Engineer: The target is a DUF4280 domain-containing protein from Flavobacteriales, and the site is a patch of its loops. The binder is a nanobody.

Target sequence: MPQEITETAKLQCDQGTITTALKVTSQQFAKINNKLQATEEDKQANVNIMPFGQCKLKPTTSGYLPCMPAPIKWENTSFSTIDGKKELNSASCIQCAIGGKITFTDTGGNDFVSSETE

Starting nanobody: EVQLLESGGGEVQPGGSLRLSCAASGFTFPILYESWYRQAPGKQREWVSEIDEDGTTYYAESVKGRFTISRDNAKNTLYLQMSSLRAEDTAVYYCAKFTEVSPGPLRLHWGQGTLVTVKP

Backbone model:
Amino acid sequence: MPQEITETAKLQCDQGTITTALKVTSQQFAKINNKLQATEEDKQANVNIMPFGQCKLKPTTSGYLPCMPAPIKWENTSFSTIDGKKELNSASCIQCAIGGKITFTDTGGNDFVSSETE
Amino acid sequence: EVQLLESGGGEVQPGGSLRLSCAASGFTFPILYESWYRQAPGKQREWVSEIDEDGTTYYAESVKGRFTISRDNAKNTLYLQMSSLRAEDTAVYYCAKFTEVSPGPLRLHWGQGTLVTVKP
């Protein structure tokens, strides 16, 4: 069962060199273990999704150029919503327009809550 | 609103040269990076070259020594001077610009592309 995602969940880009923590700004009410739940609107570069170190799609003779994330749209979101915005879960992913795929490696503050059943 | 318009593509013989231009308008925020990408038929878009805010230039290995990226800030135009062109350089070339609303989101802007064909 996919688990709910909160702020501090770890993100990984398959073309990046480090992981980063998701920041939530899309809503200020719904929390799990005192951490805000993430929604499909938590997709802005340098606001919600921070650079993943270097980008392996930009190789030079001296190494890779820095990651400049360009997230498009969250996919595989939950059926349940917060204020009309679909929740994210551990199966959710977002493509970078440069070419990488961004996924979760941990859920943040939620170890028990799975996708809502309705 | 924000527009990027590439020009300068066309047909050329192997070993020939072309200069691509990317005219920008409607930007209300600082441009961090300006880049060229290309996409050959049936292939994924690939990074070609980049110039950063400080004017430092970077090139993919496949074009290094043959292509030169530059910009003219007074004309708000990015250039790619291509020389020693080869058949494998045939592609639609796109300019891209990253902007930052400080503190705030990074935004990636794309042009519509210009076709470069290197005839055998």

Analyst: Those loops include the target's Gln44 to Val47, Lys58, Leu65 and Met68 to Ala70. Numbering runs sequentially along each chain, without an antibody scheme. Every structure and every gain, loss or tie is computed rather than measured. Each variant is compared with the best design so far, the reference.

Engineer: In the binder's CDR3, Leu106 touches target Asn46 and Met68 and shares a backbone hydrogen bond with Ala45, while Leu108 rests on target Ala70. Is Leu106Tyr/Leu108His tolerated without loss of affinity?

Analyst: No, predicted affinity falls sharply. No reliable pose emerges, so poor fit of the rings where the leucines sat is only an inference.

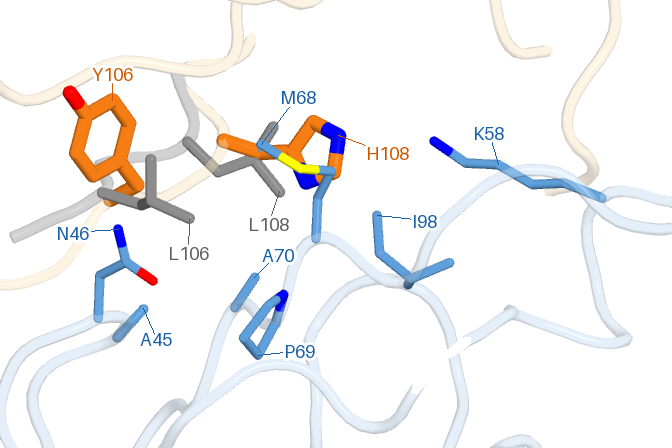
Leu106Tyr/Leu108His overlaid on the reference pose, with old side chains gray, new ones orange, and target residues including Asn46, Met68 and Ala70 blue. Throughout, dashed lines are the polar contacts of just the one model drawn; the discussion ignores those that don't recur across predictions.

Engineer: Binder Glu50, in CDR2, forms a salt bridge with target Lys58 and touches Leu65. Phe98, in CDR3, contacts target Met68 and Ile98. Does Glu50Gln/Phe98Tyr sacrifice binding strength?

Analyst: No, predicted strength improves, and this becomes the reference. Gln50 hydrogen-bonds to Lys58 and keeps Leu65. Tyr98 lies against target Met68, Pro69 and Ala70 and hydrogen-bonds to the Pro69 backbone. That added bond may explain the gain, though neither replacement is isolated. Other contacts also shift, with binder Tyr33 gaining a hydrogen bond to Lys58.

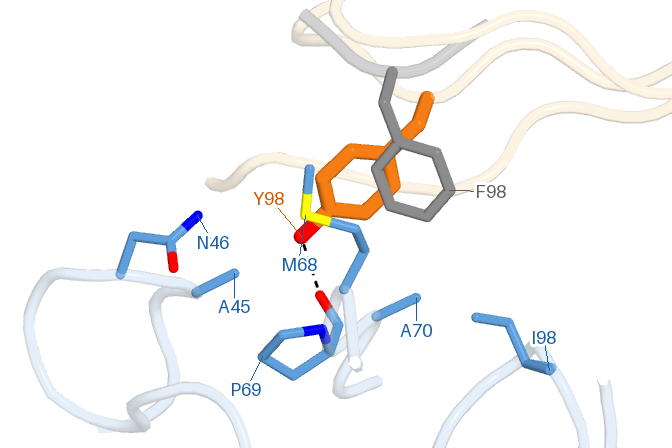
Phe98Tyr beside target Met68, Pro69 and Ala70.

Engineer: Tyr33, in CDR1, also touches target Met68, and binder Leu108 now rests on target Ala97. Would you keep Tyr33Val/Leu108Ile or drop it?

Analyst: Drop it; predicted binding suffers badly, with no dependable pose. Valine has neither the ring nor the hydroxyl, so it probably cannot span Met68 and Lys58.

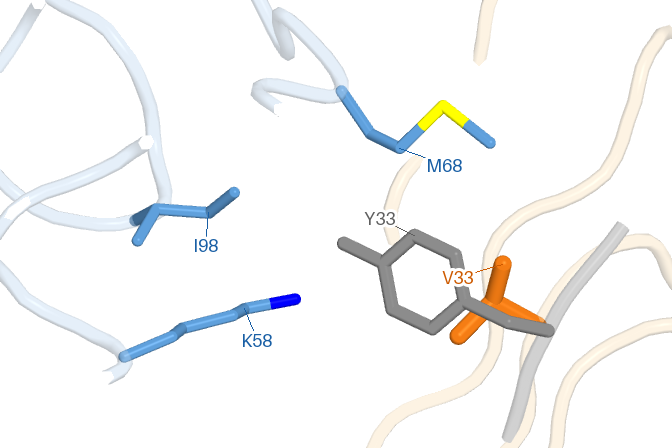
Tyr33Val overlaid on the reference pose near target Lys58 and Met68.

Engineer: Is Tyr33Phe/Pro105Phe tolerated? It changes the same tyrosine and a CDR3 proline that contacts target Gln44.

Analyst: No, much of the predicted affinity is lost, and the pose is uncertain. Phenylalanine keeps the ring at 33, which suggests the hydroxyl matters, but bulk at 105 could also be responsible.

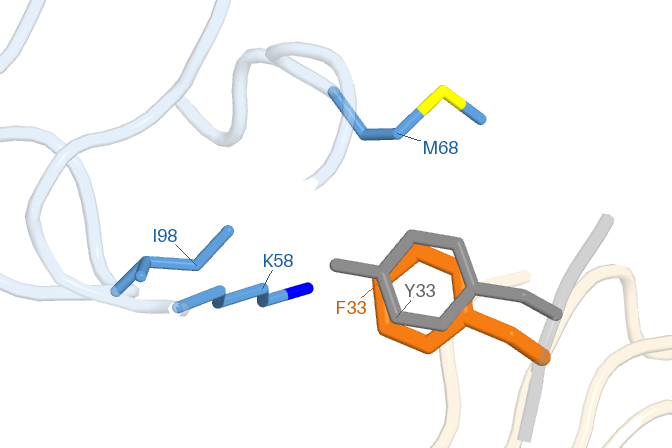
Tyr33Phe beside target Lys58, Met68 and Ile98.

Engineer: Binder Tyr98 holds target Met68 through Ala70, and Pro105 meets target Gln44. Does Tyr98Glu/Pro105Arg sacrifice strength?

Analyst: Yes, modelled strength drops. Glu98 only grazes Met68 and Pro69, and Arg105 just brushes target Ala45 and Val47. A carboxylate seems a poor substitute for a ring on this largely nonpolar stretch.

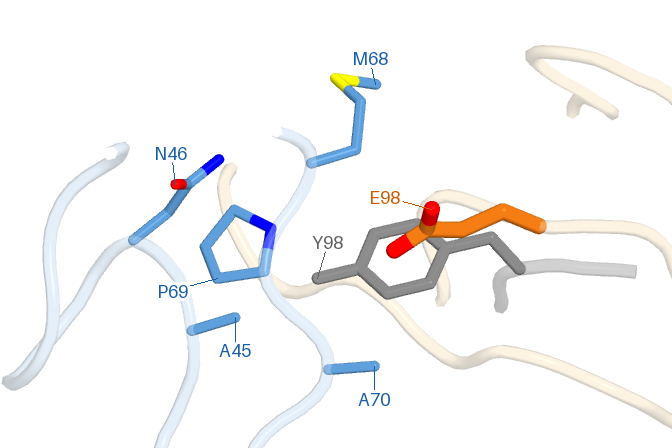
Tyr98Glu beside target Met68, Pro69 and Ala70.

Engineer: Binder Gln50 hydrogen-bonds to target Lys58, while Gly104 in CDR3 skims target Gln44. Keep or drop Gln50Lys/Gly104His?

Analyst: Drop it; computed binding is far weaker. There is no trustworthy pose, but a lysine facing Lys58 would plausibly be repelled, and histidine may restrict the loop.

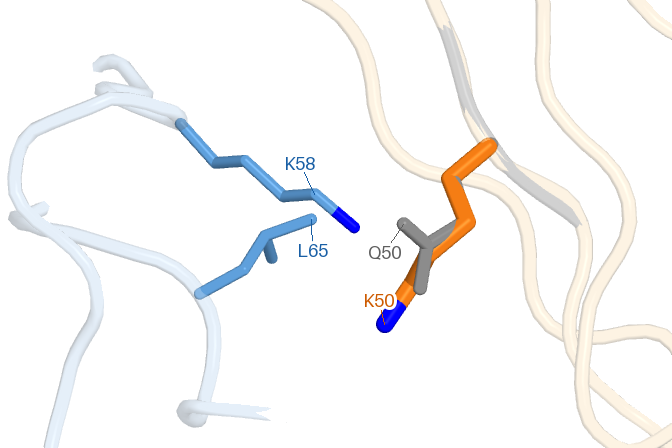
Gln50Lys overlaid on the reference pose near target Lys58 and Leu65.

Engineer: Is Gln50Phe/Tyr98Leu tolerated? The old side chains hydrogen-bond to target Lys58 and Pro69, respectively.

Analyst: No, predicted affinity drops steeply, and the binder has no clear placement. Neither new side chain can form those bonds, and nonpolar bulk apparently does not compensate.

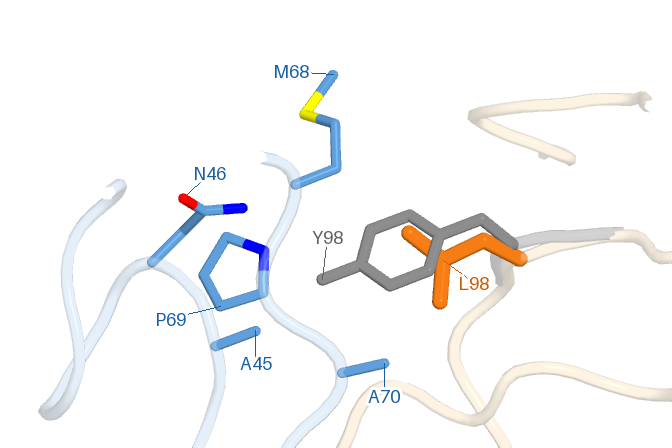
Tyr98Leu overlaid on the reference pose near target Met68 and Pro69.

Engineer: The binder's Tyr33 and Tyr98 both lean on target Met68. Does Tyr33His/Tyr98Ala sacrifice strength?

Analyst: Yes, the predicted loss is large, with no convincing pose. Methionine packs well against aromatic rings, so shrinking one ring and removing the other probably leaves it poorly covered.

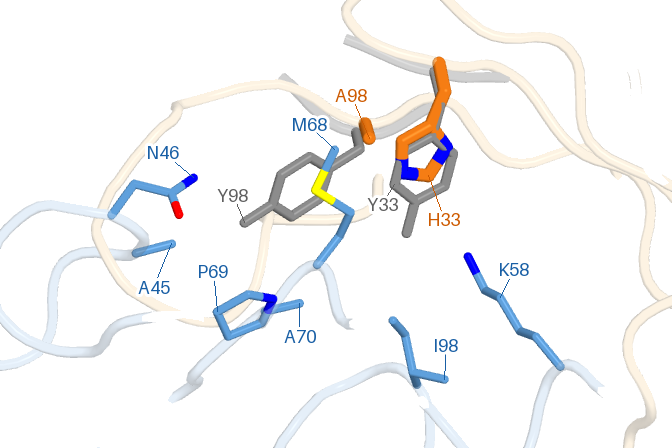
Tyr33His/Tyr98Ala overlaid on the reference pose near target Lys58, Met68 and Pro69.

Engineer: Pro30, in CDR1, has no stable target contact, and binder Pro105 sits against target Gln44. Would you keep Pro30Arg/Pro105Val?

Analyst: Keep it; predicted binding improves, and both replacements enter the reference. Arg30 makes no lasting contact and Val105 hardly reaches Gln44, so their own contacts don't explain the gain. Binder Leu108 regains target Ala70, perhaps because the loops settle differently without the prolines.

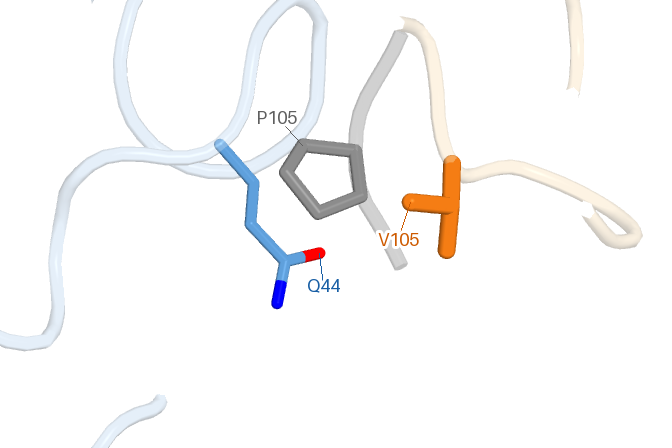
Pro105Val near target Gln44, with the old binder overlaid on the new pose.

Engineer: Is Tyr98Phe/Val105Ile tolerated, given that Tyr98 bonds to the target's Pro69 backbone and Val105 grazes its Gln44?

Analyst: No, predicted affinity declines. Phe98 still covers target Met68, Pro69 and Ala70, and Ile105 still grazes Gln44. The missing hydrogen bond is the likeliest cause.

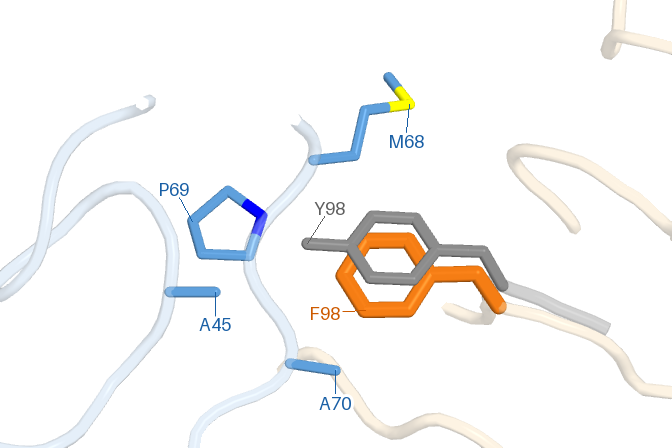
Tyr98Phe beside target Met68, Pro69 and Ala70.

Engineer: Binder Gln50 contacts target Lys58 and Leu65, and Tyr98 lies along target Met68 to Ala70. Does Gln50Val/Tyr98Trp sacrifice strength?

Analyst: Yes, computed strength falls a long way, and no pose is reliable. Valine cannot hydrogen-bond to Lys58, and tryptophan may be too large for the space tyrosine fills.

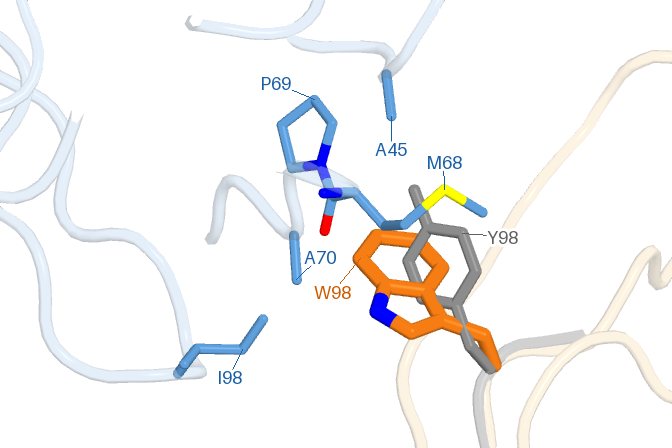
Tyr98Trp overlaid on the reference pose near target Met68, Pro69 and Ala70.

Engineer: In CDR1, Leu32 and Tyr33 both touch target Met68, and the tyrosine bonds to Lys58. Keep or drop Leu32Gly/Tyr33His?

Analyst: Drop it; expected binding is much weaker, with the placement unresolved. Both replacements probably reduce packing around Met68, and glycine may also loosen the loop.

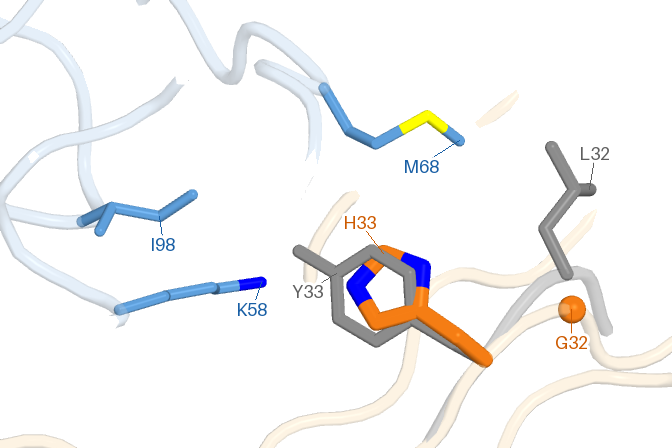
Leu32Gly/Tyr33His overlaid on the reference pose near target Lys58 and Met68.

Engineer: In CDR2, Gln50 hydrogen-bonds to target Lys58, while Asp52 has no consistent partner on the target. Is Gln50Glu/Asp52Tyr tolerated?

Analyst: Yes, and predicted affinity even improves, making this the reference. Glu50 restores the salt bridge and lies against Lys58 and Leu65, while Tyr52 lightly touches target Leu65, Pro66 and Met68. Either could help. Glutamate's return also hints that the earlier Glu50Gln/Phe98Tyr gain owes more to the tyrosine.

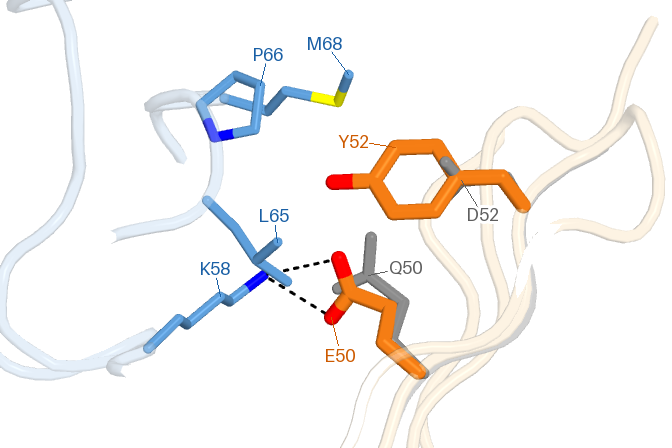
Gln50Glu/Asp52Tyr beside target Lys58, Leu65, Pro66 and Met68.

Engineer: Binder Tyr98 now contacts target Met68 and Pro69, keeping its hydrogen bond, and Gly104 skims target Val47. Does Tyr98Phe/Gly104Pro sacrifice strength?

Analyst: Yes, modelled strength decreases. Pro104 sits more firmly on Val47, but Phe98 retains only Met68. Again the loss accompanies removal of the hydroxyl, which supports a role for the Pro69 bond.

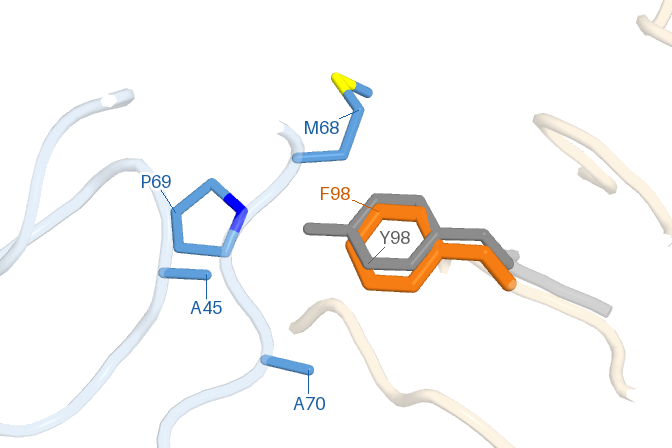
Tyr98Phe beside target Ala45, Met68, Pro69 and Ala70.

Engineer: The binder's Tyr58, in CDR2, rests on target Thr60 and Leu65, and its Leu108 on target Ala70. Would you keep Tyr58Thr/Leu108Pro?

Analyst: Drop it; predicted binding suffers greatly, and no credible pose remains. Threonine probably lacks the ring's reach, while proline may distort CDR3.

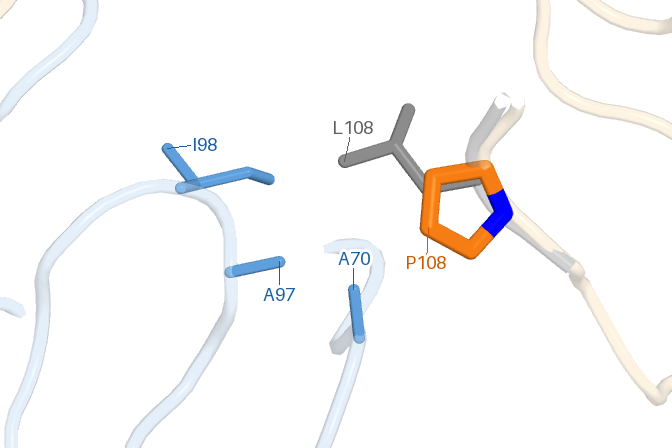
Leu108Pro overlaid on the reference pose near target Ala70 and Ala97.

Engineer: Is Glu50Ala/Leu108Arg tolerated, where the glutamate pairs with target Lys58 and the leucine covers target Ala70?

Analyst: No, computed affinity is far lower, without a settled pose. Alanine cannot form the salt bridge, and arginine would bring charge to a nonpolar patch, so both may contribute.

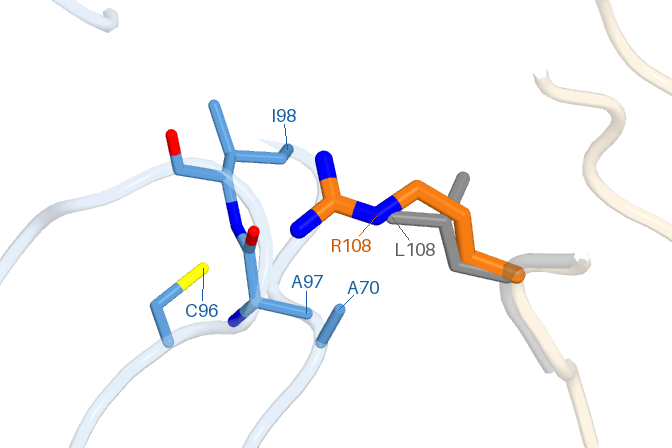
Leu108Arg overlaid on the reference pose near target Ala70, Ala97 and Ile98.

Engineer: Binder Tyr52 brushes target Leu65, Pro66 and Met68, and Val105 brushes target Gln44. Does Tyr52Glu/Val105Arg sacrifice strength?

Analyst: No, predicted strength is about the same, so the reference stays. Arg105 lies against Gln44 and hydrogen-bonds to it, but Glu52 only grazes Leu65, and binder Glu50 loses its packing against Lys58. The gains and losses may cancel.

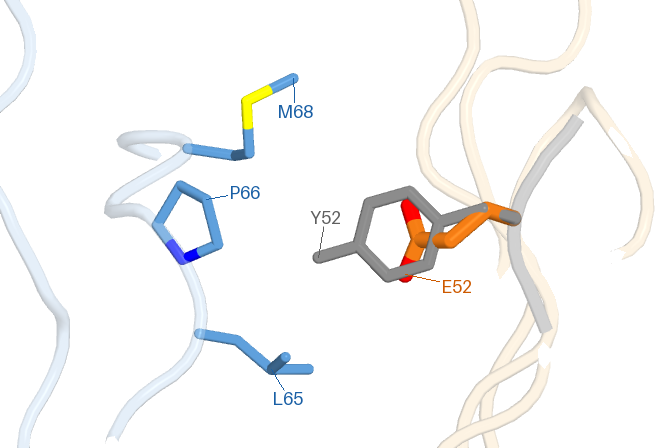
Tyr52Glu beside target Leu65, Pro66 and Met68.

Engineer: Binder Tyr58 covers target Thr60 and Leu65, and Leu106 meets target Asn46. Keep or drop Tyr58Lys/Leu106Pro?

Analyst: Drop it; predicted binding suffers. The binder adopts a different pose, in which its new Lys58 hydrogen-bonds to the backbone of target Leu57 and Pro106 has no stable contact. That bond apparently cannot make up for the lost packing.

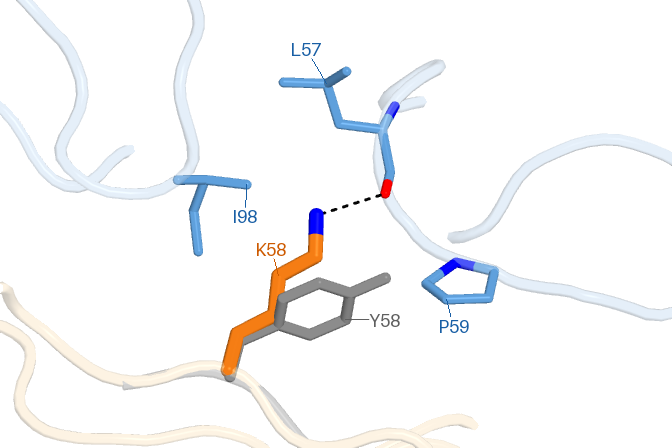
Tyr58Lys near target Leu57 and Pro59, with the old binder overlaid on the new pose.

Engineer: Binder Glu50 pairs with target Lys58, and Tyr98 bonds to target Pro69. Is Glu50Leu/Tyr98Ile tolerated?

Analyst: No, predicted affinity falls heavily, and the pose is undetermined. As with Gln50Phe/Tyr98Leu, the likely cost is losing both polar anchors.

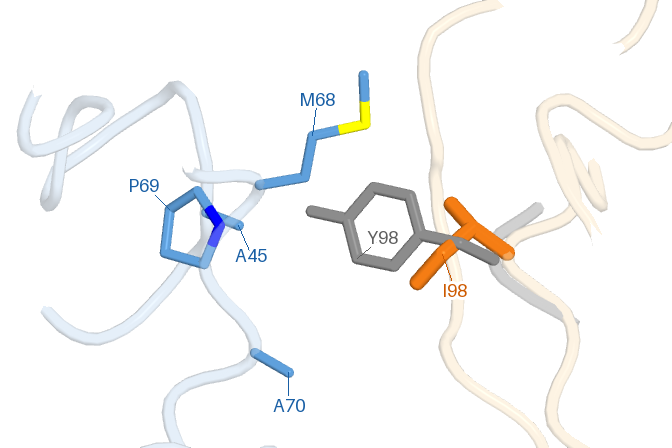
Tyr98Ile overlaid on the reference pose near target Met68 and Pro69.

Engineer: Which design is best overall?

Analyst: The one carrying Pro30Arg/Asp52Tyr/Phe98Tyr/Pro105Val, with position 50 back at glutamate. It is predicted to bind far better than the start, and its interface is modelled with confidence.

Final sequence: EVQLLESGGGEVQPGGSLRLSCAASGFTFRILYESWYRQAPGKQREWVSEIYEDGTTYYAESVKGRFTISRDNAKNTLYLQMSSLRAEDTAVYYCAKYTEVSPGVLRLHWGQGTLVTVKP

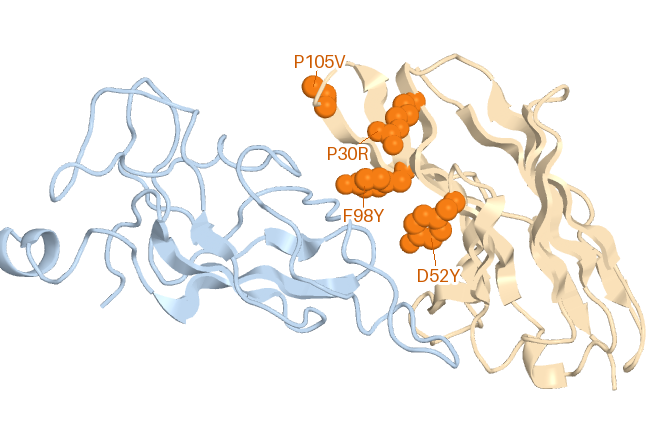
The whole final complex, with the target pale blue, the binder pale orange, and Pro30Arg/Asp52Tyr/Phe98Tyr/Pro105Val as orange spheres.

Engineer: What does this target want from a binder?

Analyst: The predictions favor aromatic packing around target Met68, combined with polar partners for target Lys58 and the Pro69 backbone. On the binder, that means tyrosines at 33 and 98, each supplying a ring and a hydrogen bond, and glutamate at 50, where glutamine also serves.

Around that core, they favor keeping binder Tyr58 on target Thr60 and Leu65, Leu106 on target Asn46, and Leu108 on target Ala70. In the framework, Trp47 covers target Lys58 to Thr60 and Leu65, while Glu61 and Lys64 meet target Thr61, though no variant tests these three. Binder positions 52 and 105 appear more permissive.

The predictions argue against nonpolar or positive side chains at 50, giving up either core tyrosine, and proline at 106 or 108. Because the replacements all come in pairs, each single-position preference remains an inference.